# Reshaping an antibody Fv against a Nif11/cupin domain protein

The target was a Nif11 domain/cupin domain protein from Peptoniphilaceae.

Target sequence: MDKLYNIFKNIRFSSEDEIEEKIYEDDGIKVIRTMSLDQVTGFYDQDELEIVFLLKGKAQIEYEDGRRLDLGEGDSLVIRPHEIHRVSWQEEAVWLCIFRK

Starting Fv, numbered sequentially along each of VH and VL: VH: EVQLQESGPSLVKPSQTLSLTCSVTGDSVTNFDLSWIRKFPGNKLEYMGYILYRGKTKYHPSLKSRISITRDTSKNQHYLQLSSVTTEDTATYYCANFTLSYWGEGTLVTVSA VL: DIVLTQSPATLSVTPGDSVSLSCRASQSVRRYLHWYQQKSHESPRLLIKYANRLESGIPSRFSGSGSGTDFTLSINSVETEDFGMYFCQQSLSLLYTFGGGTKLEIK

In silico complex, binder last:
């Protein structure tokens, strides 16, 4: 656990699925890197609070009421529990996602 | 209020290309993600694929070599093409929004010699 | 693909009966399970989203429960307009998949 993790190294994309790597997890928090070529997601309703950072690429979050929020590199967003949302499009996106359990 | 209406021929011969139109009113196809779904005889539903409002598509793997979903922004229409049809492609075809909360009326297409 | 298995295939009831329809997923879909009604000559109609959230305009006699792999649609006191097909659909994974349906018919 003492090794440095560099979120910009070994970036890779798959045309089939998003690539997800766990950086850290315990009983209270999960931290992952997600690398997405162009995938969209369905709408999610999650119990966890999520903080997302878009570190590379471009993306859009869409809420259940149809509101769309464009994200560029360096943007961060708090997604509150049960706030229904999806990634409606993205382009070679590298995400840091932090979940509070 | 978004309205969706499927149209196209009700009879297609085997080996031909099935071509359907989904006409959209109440919103622009450039703002609206669209799904194609079909219901077979016997009430089995299959999600065929989608086209996003930016134009990107994704198709069911079993249809990938035969299916095309496109759009015409000037006519505000989406299109479904399914090539090399067989009698197993006989179904009622629906267009719907991305979350499947709103569906067109559906159109029955029979594939028969 | 995530397979959804609905049971029973057919359910014959008298108006006023209370019934439950089952949908079982081949792997966890968490709460990303939705229920539709389709009457003869109509398009599918969304009833319940995210396992237990009633869609606007749907009568309160409909309710949903479950999470993970086992889900139930309940109809308290079936009315004559409730007869038809009922489908479950998962939205955890794109592309979506549907259950095989349950036909609710008059006894």
């Amino acid at each position: 656990m003492d090794k440095l993790y560099n979120i910009f190294k070994n970036i890779r994309f798959s045309s089939e699925d998003e690539i997800e790597e766990k950086i850290y997890e315990d009983d209270g928090i999960k931290v992952i890197r997600t690398m997405s070529l162009d995938q969209v997601t369905g709408f999610y309703d999650q119990d966890e609070l999520e903080i997302v950072f878009l570190l590379k690429g471009k993306a859009q979050i869409e809420y259940e009421d149809g509101r769309r929020l464009d994200l560029g590199e360096g943007d961060s967003l708090v997604i509150r529990p049960h706030e229904i949302h999806r990634v409606s499009w993205q382009e070679e996106a590298v995400w840091l996602c932090i979940f509070r359990k | 209020e978004v309205q969706l209406q499927e149209s196209g021929p009700s009879l297609v011969k085997p080996s031909q290309t099935l071509s359907l139109t989904c006409s959209v009113t109440g919103d622009s196809v450039t703002n609206f993600d669209l799904s194609w779904i079909r219901k077979f005889p016997g009430n089995k539903l299959e999600y065929m694929g989608y086209i996003l409002y930016r134009g990107k598509t994704k198709y069911h793997p079993s249809l990938k070599s035969r299916i095309s979903i496109t759009r015409d922004t000037s006519k505000n229409q989406h299109y479904l093409q399914l090539s090399s049809v067989t009698t197993e492609d006989t179904a009622t075809y629906y267009c719907a929004n991305f979350t499947l909360s709103y569906w067109g009326e559906g159109t029955l297409v029979t594939v028969s010699a | 693909d995530i397979v959804l298995t609905q049971s029973p295939a057919t359910l014959s009831v008298t108006p006023g009966d209370s019934v439950s329809l089952s949908c079982r997923a081949s792997q966890s879909v968490r709460r990303y399970l939705h229920w539709y009604q389709q009457k003869s000559h109509e398009s599918p109609r969304l009833l319940i989203k995210y396992a237990n959230r009633l869609e606007s305009g749907i009568p309160s006699r409909f309710s949903g429960s479950g999470s993970g792999t086992d889900f139930t649609l309940s109809i308290n006191s079936v009315e004559t307009e409730d007869f038809g097909m009922y489908f479950c659909q998962q939205s955890l994974s794109l592309l979506y998949t549907f259950g095989g349906g349950t036909k609710l018919e008059i006894k």

All structures and binding effects described here were predicted by computation, and none was measured.

## 1. VL position 50

When phenylalanine was introduced in place of VL Tyr50, predicted binding improved. The tyrosine, in CDR-L2, had rested against target Ile84. Phenylalanine kept that contact and also met target Phe43 and Asp45, suggesting that a ring without a hydroxyl settled better on this partly hydrophobic patch. This mutant became the current lead.

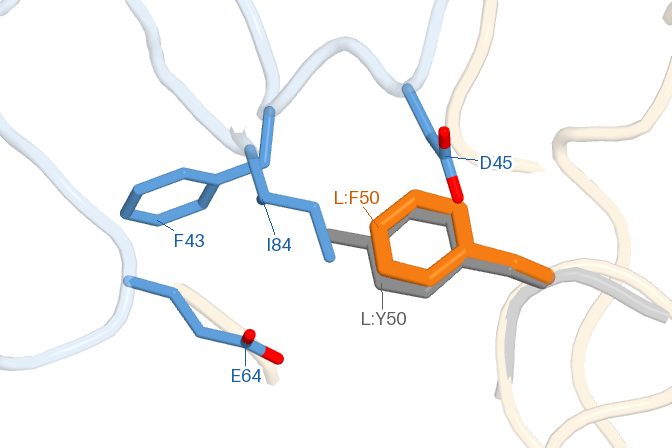
Phenylalanine (new, orange) in place of VL Tyr50 (old, gray), with target Phe43, Asp45, Glu64 and Ile84 in blue. Here and below, any dashes link polar atoms that lie close in one sampled model; the text goes by what most predictions agree on, which may be fewer bonds.

## 2. VH position 54 and VL position 31

Glutamine in place of VH Arg54 and serine in place of VL Arg31 were evaluated together, and the prediction was strongly unfavorable. In CDR-H2, glutamine still lay against target Trp89 but lost the salt bridge to Glu91. In CDR-L1, serine only grazed target Asp45, the arginine's former charge partner. Giving up these attractions with nothing in return probably hurt, though each swap's share was unknown.

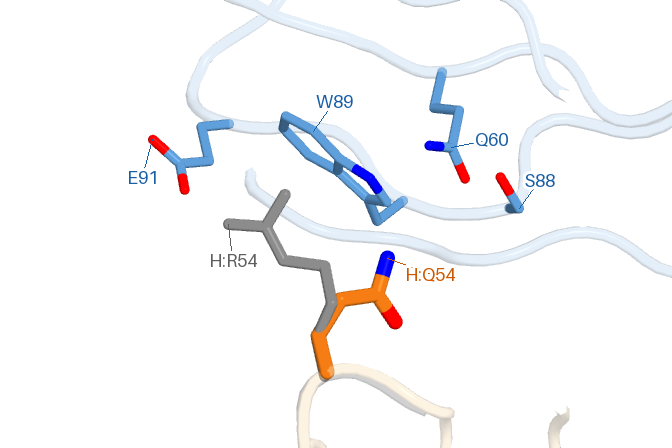
Glutamine in place of VH Arg54, with target Gln60, Ser88, Trp89 and Glu91.

## 3. VH position 31

Aspartate in place of VH Asn31, compared with the current lead, was predicted to reduce affinity. This CDR-H1 position kept its backbone hydrogen bond to target Arg68, and nearby VH Asp33 gained a salt bridge to that arginine. The contacts therefore did not explain the decline.

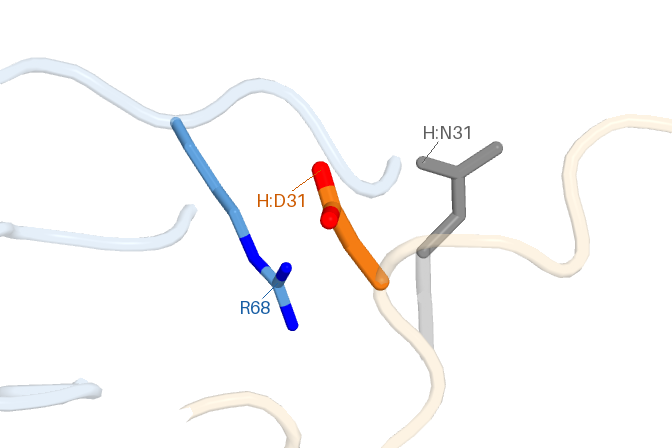
Aspartate in place of VH Asn31, beside target Arg68.

## 4. VH positions 32 and 98

With histidine in place of VH Phe32 and tyrosine in place of VH Phe98, modelled binding came out weaker. Histidine lost a faint contact with target Arg68. Tyrosine, in CDR-H3, stayed against target Arg86, reached Val40 and hydrogen-bonded to the Thr41 backbone, while VL Arg31 gained a salt bridge to target Asp47. The added contacts may have been outweighed by the cost of sheltering more polar side chains.

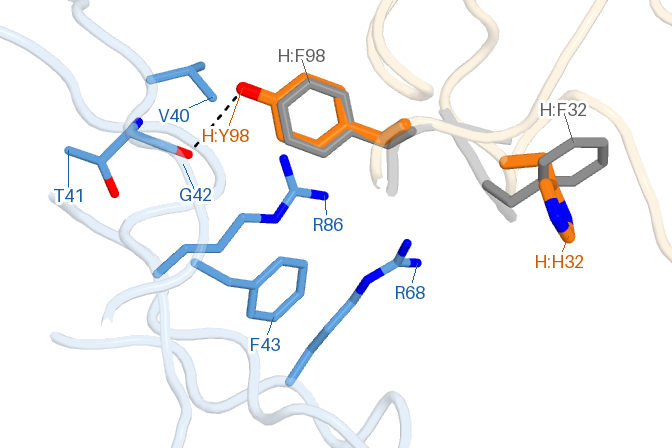
Histidine in place of VH Phe32 and tyrosine in place of VH Phe98, with target Val40, Thr41, Gly42, Phe43, Arg68 and Arg86.

## 5. VH position 54 and VL position 94

After asparagine went in place of VH Arg54 and methionine in place of VL Leu94, the Fv was expected to bind far more loosely. The short asparagine lost the bridge to target Glu91 and hardly reached Trp89. Methionine, in CDR-L3, kept target Thr41 but left Val40. Thinner packing at both sites plausibly outweighed VL Arg31's new bonds to target Asp47 and the Asp45 backbone.

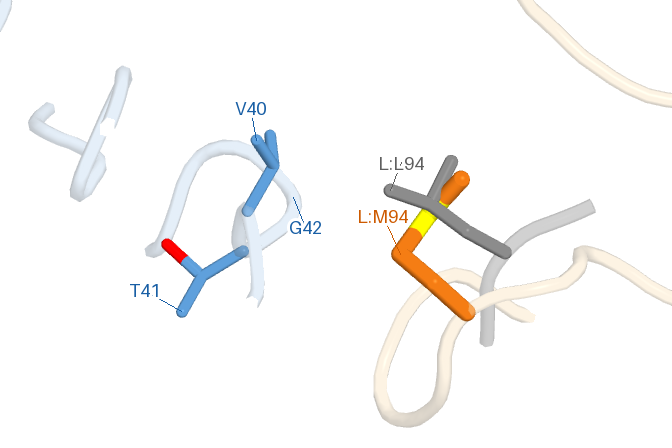
Methionine in place of VL Leu94, with target Val40, Thr41 and Gly42.

## 6. VL position 30

As for lysine in place of VL Arg30, predicted binding was essentially unaffected. Neither side chain held a lasting contact with the target, and the positive charge was preserved. Neighboring VL Arg31 picked up target Asp47 without evident benefit, and the current lead stayed.

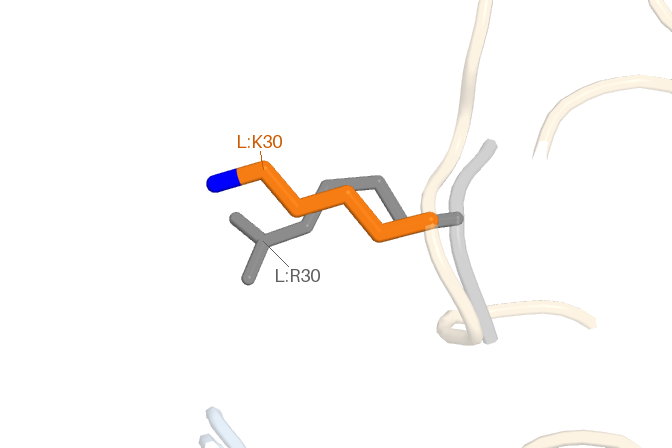
Lysine in place of VL Arg30, with no target residue close enough to draw.

## 7. VH position 53 and VL position 50

When phenylalanine was introduced in place of VH Tyr53, along with valine in place of VL Phe50, computed binding weakened sharply. The mutant could not be placed reliably on the target. Tyr53 had hydrogen-bonded to target Gln60 and Trp89 and leaned on Arg68 and Trp89. Phenylalanine lacked its hydroxyl, and valine was probably too small to span target Phe43 and Ile84, so either swap could have been responsible.

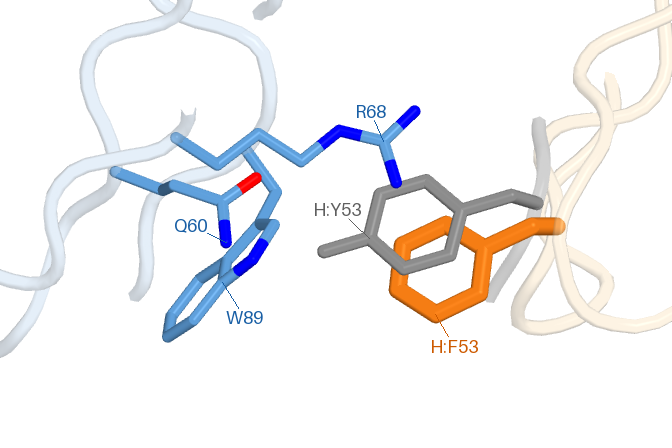
Phenylalanine in place of VH Tyr53, laid onto the earlier design's pose, with target Gln60, Arg68 and Trp89.

## 8. VH position 54 and VL position 31

Glutamate in place of VH Arg54 and tyrosine in place of VL Arg31 were assessed as a pair, and the computed verdict was very unfavorable. No trustworthy binding arrangement emerged. In the current lead, these arginines paired with target Glu91 and Asp45, respectively. Tyrosine removed a positive charge and glutamate reversed one, possibly repelling Glu91.

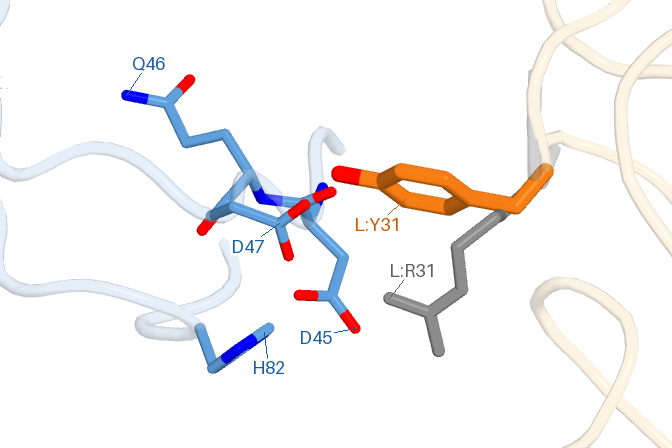
Tyrosine in place of VL Arg31, laid onto the earlier design's pose, with target Asp45, Gln46, Asp47 and His82.

## 9. VH position 52 and VL position 31

Arginine in place of VH Leu52 with leucine in place of VL Arg31 was predicted to reduce affinity greatly, and the complex's geometry was uncertain. Leu52 had made a hydrophobic contact with target Val40, a poor partner for a long, charged side chain. Leucine at VL 31, in turn, could not pair with target Asp45. Either mismatch may have mattered.

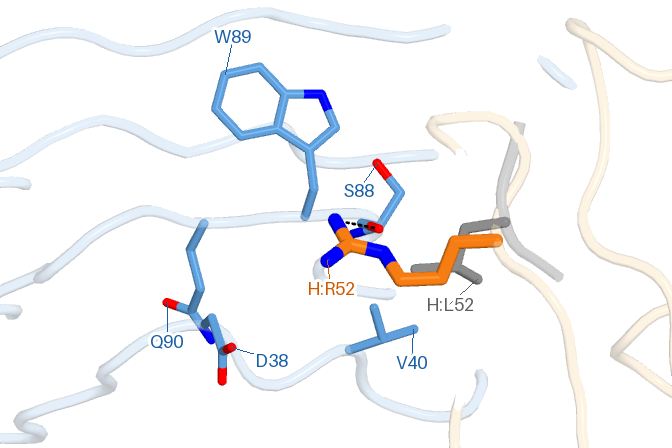
Arginine in place of VH Leu52, with target Asp38, Val40, Ser88, Trp89 and Gln90.

## 10. VH position 54 and VL position 29

With tyrosine in place of VH Arg54 and isoleucine in place of VL Val29, predicted binding came out stronger. Tyrosine gave up target Glu91 but stayed against Trp89 and hydrogen-bonded to the Ser88 backbone. VL 29 had no stable target contact before or after.

Elsewhere, VH Lys56 gained a hydrogen bond to the target's Asp38 backbone and VH Phe98 reached target Phe43, while VH Tyr53 released target Trp89 and VL Tyr32 stopped packing against target Asp45. The tyrosine's backbone bond may have compensated for the lost charge pair, although isoleucine could have helped indirectly. Both swaps entered the current lead.

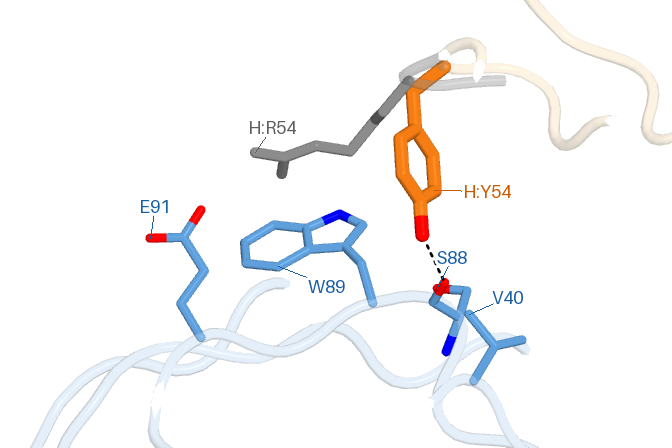
Tyrosine in place of VH Arg54, with target Val40, Ser88, Trp89 and Glu91.

## 11. VH position 54 and VL position 50

After phenylalanine was put in place of VH Tyr54 and isoleucine in place of VL Phe50, the model suggested much looser binding. Phenylalanine kept target Trp89 but had no hydroxyl for the Ser88 backbone. Isoleucine touched only target Asp45, and VH Phe98 shifted from target Phe43 to Val40. These losses apparently exceeded the gains, which included a salt bridge from VL Arg30 to target Glu48.

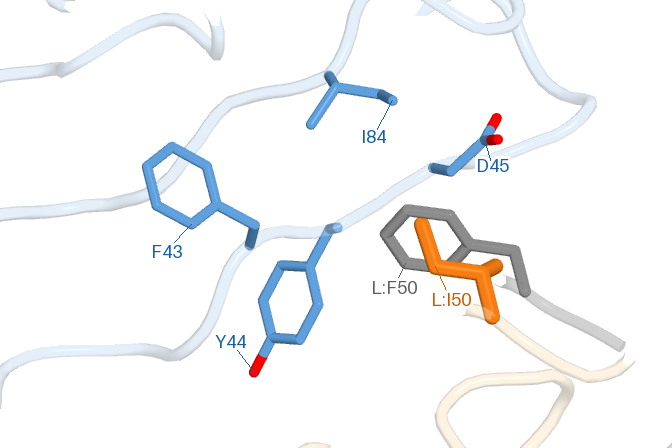
Isoleucine in place of VL Phe50, with target Phe43, Tyr44, Asp45 and Ile84.

## 12. VH position 54 and VL position 50

In the case of arginine in place of VH Tyr54 and tyrosine in place of VL Phe50, predicted binding suffered. Both swaps restored starting residues. Arginine traded the target's Ser88 backbone for Glu91, and VH Tyr53 regained target Trp89, but VL 50 and VH Phe98 both lost target Phe43. VL Ile29 remained, so it was evidently not enough by itself to match the current lead.

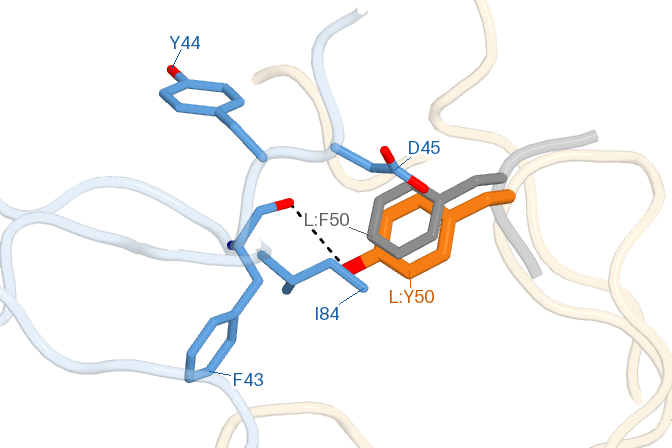
Tyrosine in place of VL Phe50, with target Phe43, Tyr44, Asp45 and Ile84.

## 13. VH positions 56 and 98

When arginine was introduced in place of VH Lys56 and leucine in place of VH Phe98, modelled binding weakened. Arginine kept target Val40 and the Asp38 backbone bond but lost the salt bridge to Asp38, despite carrying the same charge. Leucine left target Phe43 and only brushed Arg86, suggesting that a broad ring fitted better there. VL Leu94 also slipped off target Val40 and Thr41.

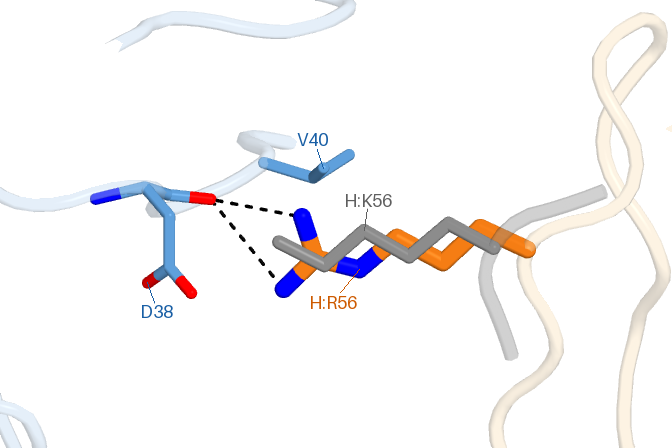
Arginine in place of VH Lys56, with target Asp38 and Val40.

## 14. VL positions 50 and 53

Alanine in place of VL Phe50 and lysine in place of VL Arg53 were evaluated jointly, and the predicted effect was severely unfavorable. The model found no dependable placement. Arg53 had only skimmed target Asp45, Glu64 and Ile84, and lysine preserved its charge. Removing the ring that covered target Phe43 and Ile84 seemed the likelier cause, though it was not tested alone.

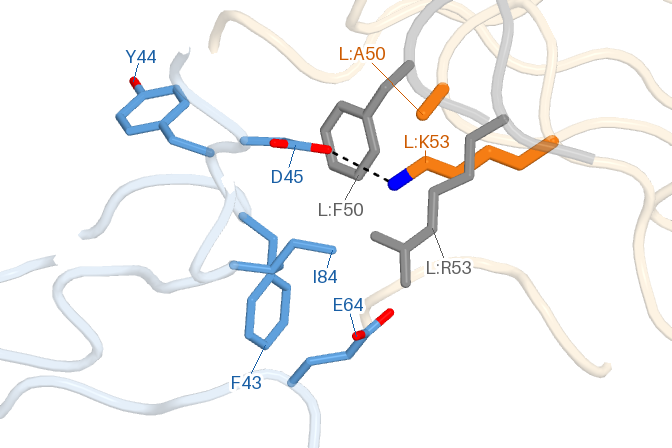
Alanine in place of VL Phe50 and lysine in place of VL Arg53, with target Phe43, Tyr44, Asp45, Glu64 and Ile84.

## 15. VH position 33

Tryptophan in place of VH Asp33, compared with the current lead, was predicted to lower affinity drastically, leaving no credible bound structure. The aspartate had formed a salt bridge with target Arg86 while sitting near the like-charged Glu62. Tryptophan would relieve that repulsion, but lose the bridge and probably crowd this polar site.

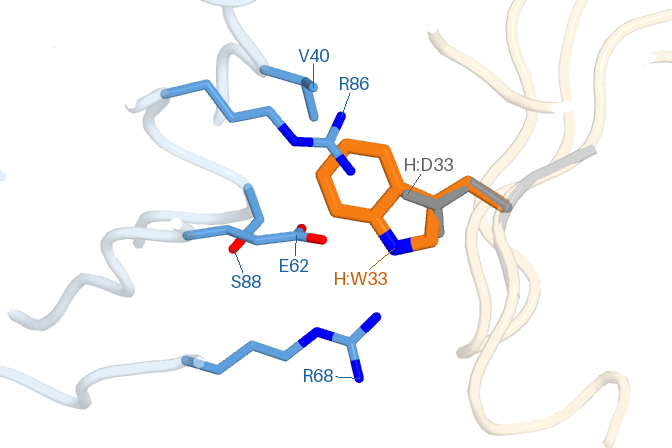
Tryptophan in place of VH Asp33, laid onto the earlier design's pose, with target Val40, Glu62, Arg68, Arg86 and Ser88.

## 16. VH position 33 and VL position 53

With glycine in place of VH Asp33 and leucine in place of VL Arg53, computed binding came out far weaker, and the docking was again unresolved. Glycine added no bulk, so this result also pointed to a need for an acid facing target Arg86. However, leucine removed a positive charge near target Asp45 and Glu64 and may have contributed.

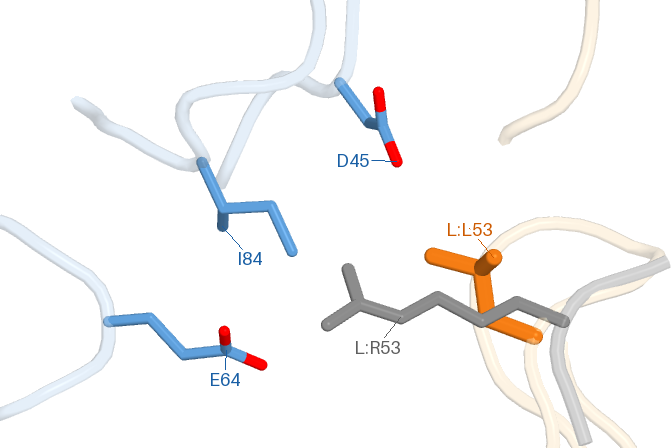
Leucine in place of VL Arg53, with target Asp45, Glu64 and Ile84.

## 17. VH position 33 and VL position 32

After glutamate went in place of VH Asp33 and asparagine in place of VL Tyr32, the Fv was predicted to bind much more tightly. Glutamate kept the bridge to target Arg86 and remained near Glu62. Asparagine preserved the tyrosine's contact with target Tyr44 and its hydrogen bond to the Asp45 backbone, and also nestled against Asp45.

VH Tyr53 regained its hydrogen bond to target Trp89, VL Arg30 paired with target Asp47, and VH Phe98 moved from target Phe43 to Gly42. VH Asn31 lost its bond to target Arg68. A longer acid and a smaller CDR-L1 residue may have let the Fv seat better, but neither swap was isolated. Both were kept.

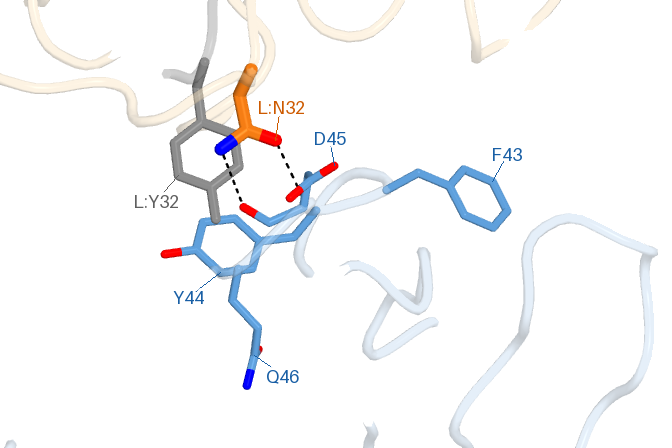
Asparagine in place of VL Tyr32, with target Phe43, Tyr44, Asp45 and Gln46.

## What the predictions favored

Mutant 17 was the best design overall, with a confidently modelled interface and far better predicted binding than the start. It carried VH Glu33 and Tyr54, and VL Ile29, Asn32 and Phe50.

Final sequence: VH: EVQLQESGPSLVKPSQTLSLTCSVTGDSVTNFELSWIRKFPGNKLEYMGYILYYGKTKYHPSLKSRISITRDTSKNQHYLQLSSVTTEDTATYYCANFTLSYWGEGTLVTVSA VL: DIVLTQSPATLSVTPGDSVSLSCRASQSIRRNLHWYQQKSHESPRLLIKFANRLESGIPSRFSGSGSGTDFTLSINSVETEDFGMYFCQQSLSLLYTFGGGTKLEIK

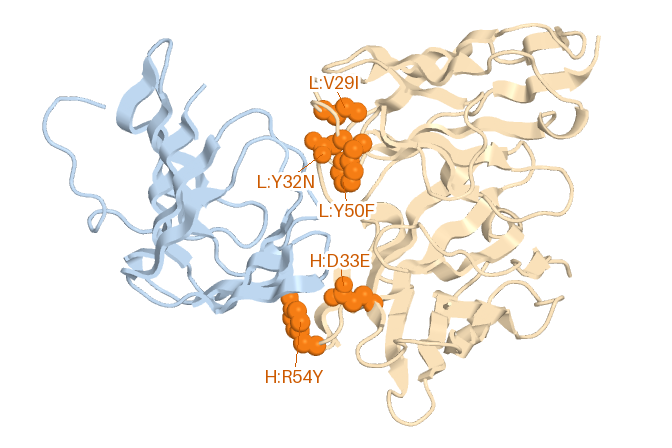
The final complex, with the target pale blue, the Fv pale orange and side chains that differ from the start as orange spheres.

On VH, the predictions favored an acid at 33 facing target Arg86, and tyrosines at 53 and 54 whose hydroxyls could bond to target Gln60, Trp89 and the Ser88 backbone. Lys56 suited target Asp38, Leu52 suited target Val40, and Phe98 suited target Gly42 and Arg86.

On VL, they favored phenylalanine at 50 over target Phe43 and Ile84, a compact amide at 32 against the target's Tyr44 and Asp45, and leucine at 94 on target Val40 and Thr41. Positive side chains complemented the target's acidic surface: VL Arg30 faced Asp47 and Glu48, VL Arg31 lay against Asp45 and His82, and VL Lys49 and Arg53 paired with Glu64.

Designs fared worse in the predictions when they lost the acid at VH 33, the ring at VL 50 or the arginine at VL 31, or put an acid at VH 31 or an amide or acid at VH 54. Most of this evidence came from paired swaps, so individual preferences remained inferences, and extra contacts alone did not guarantee better predicted binding.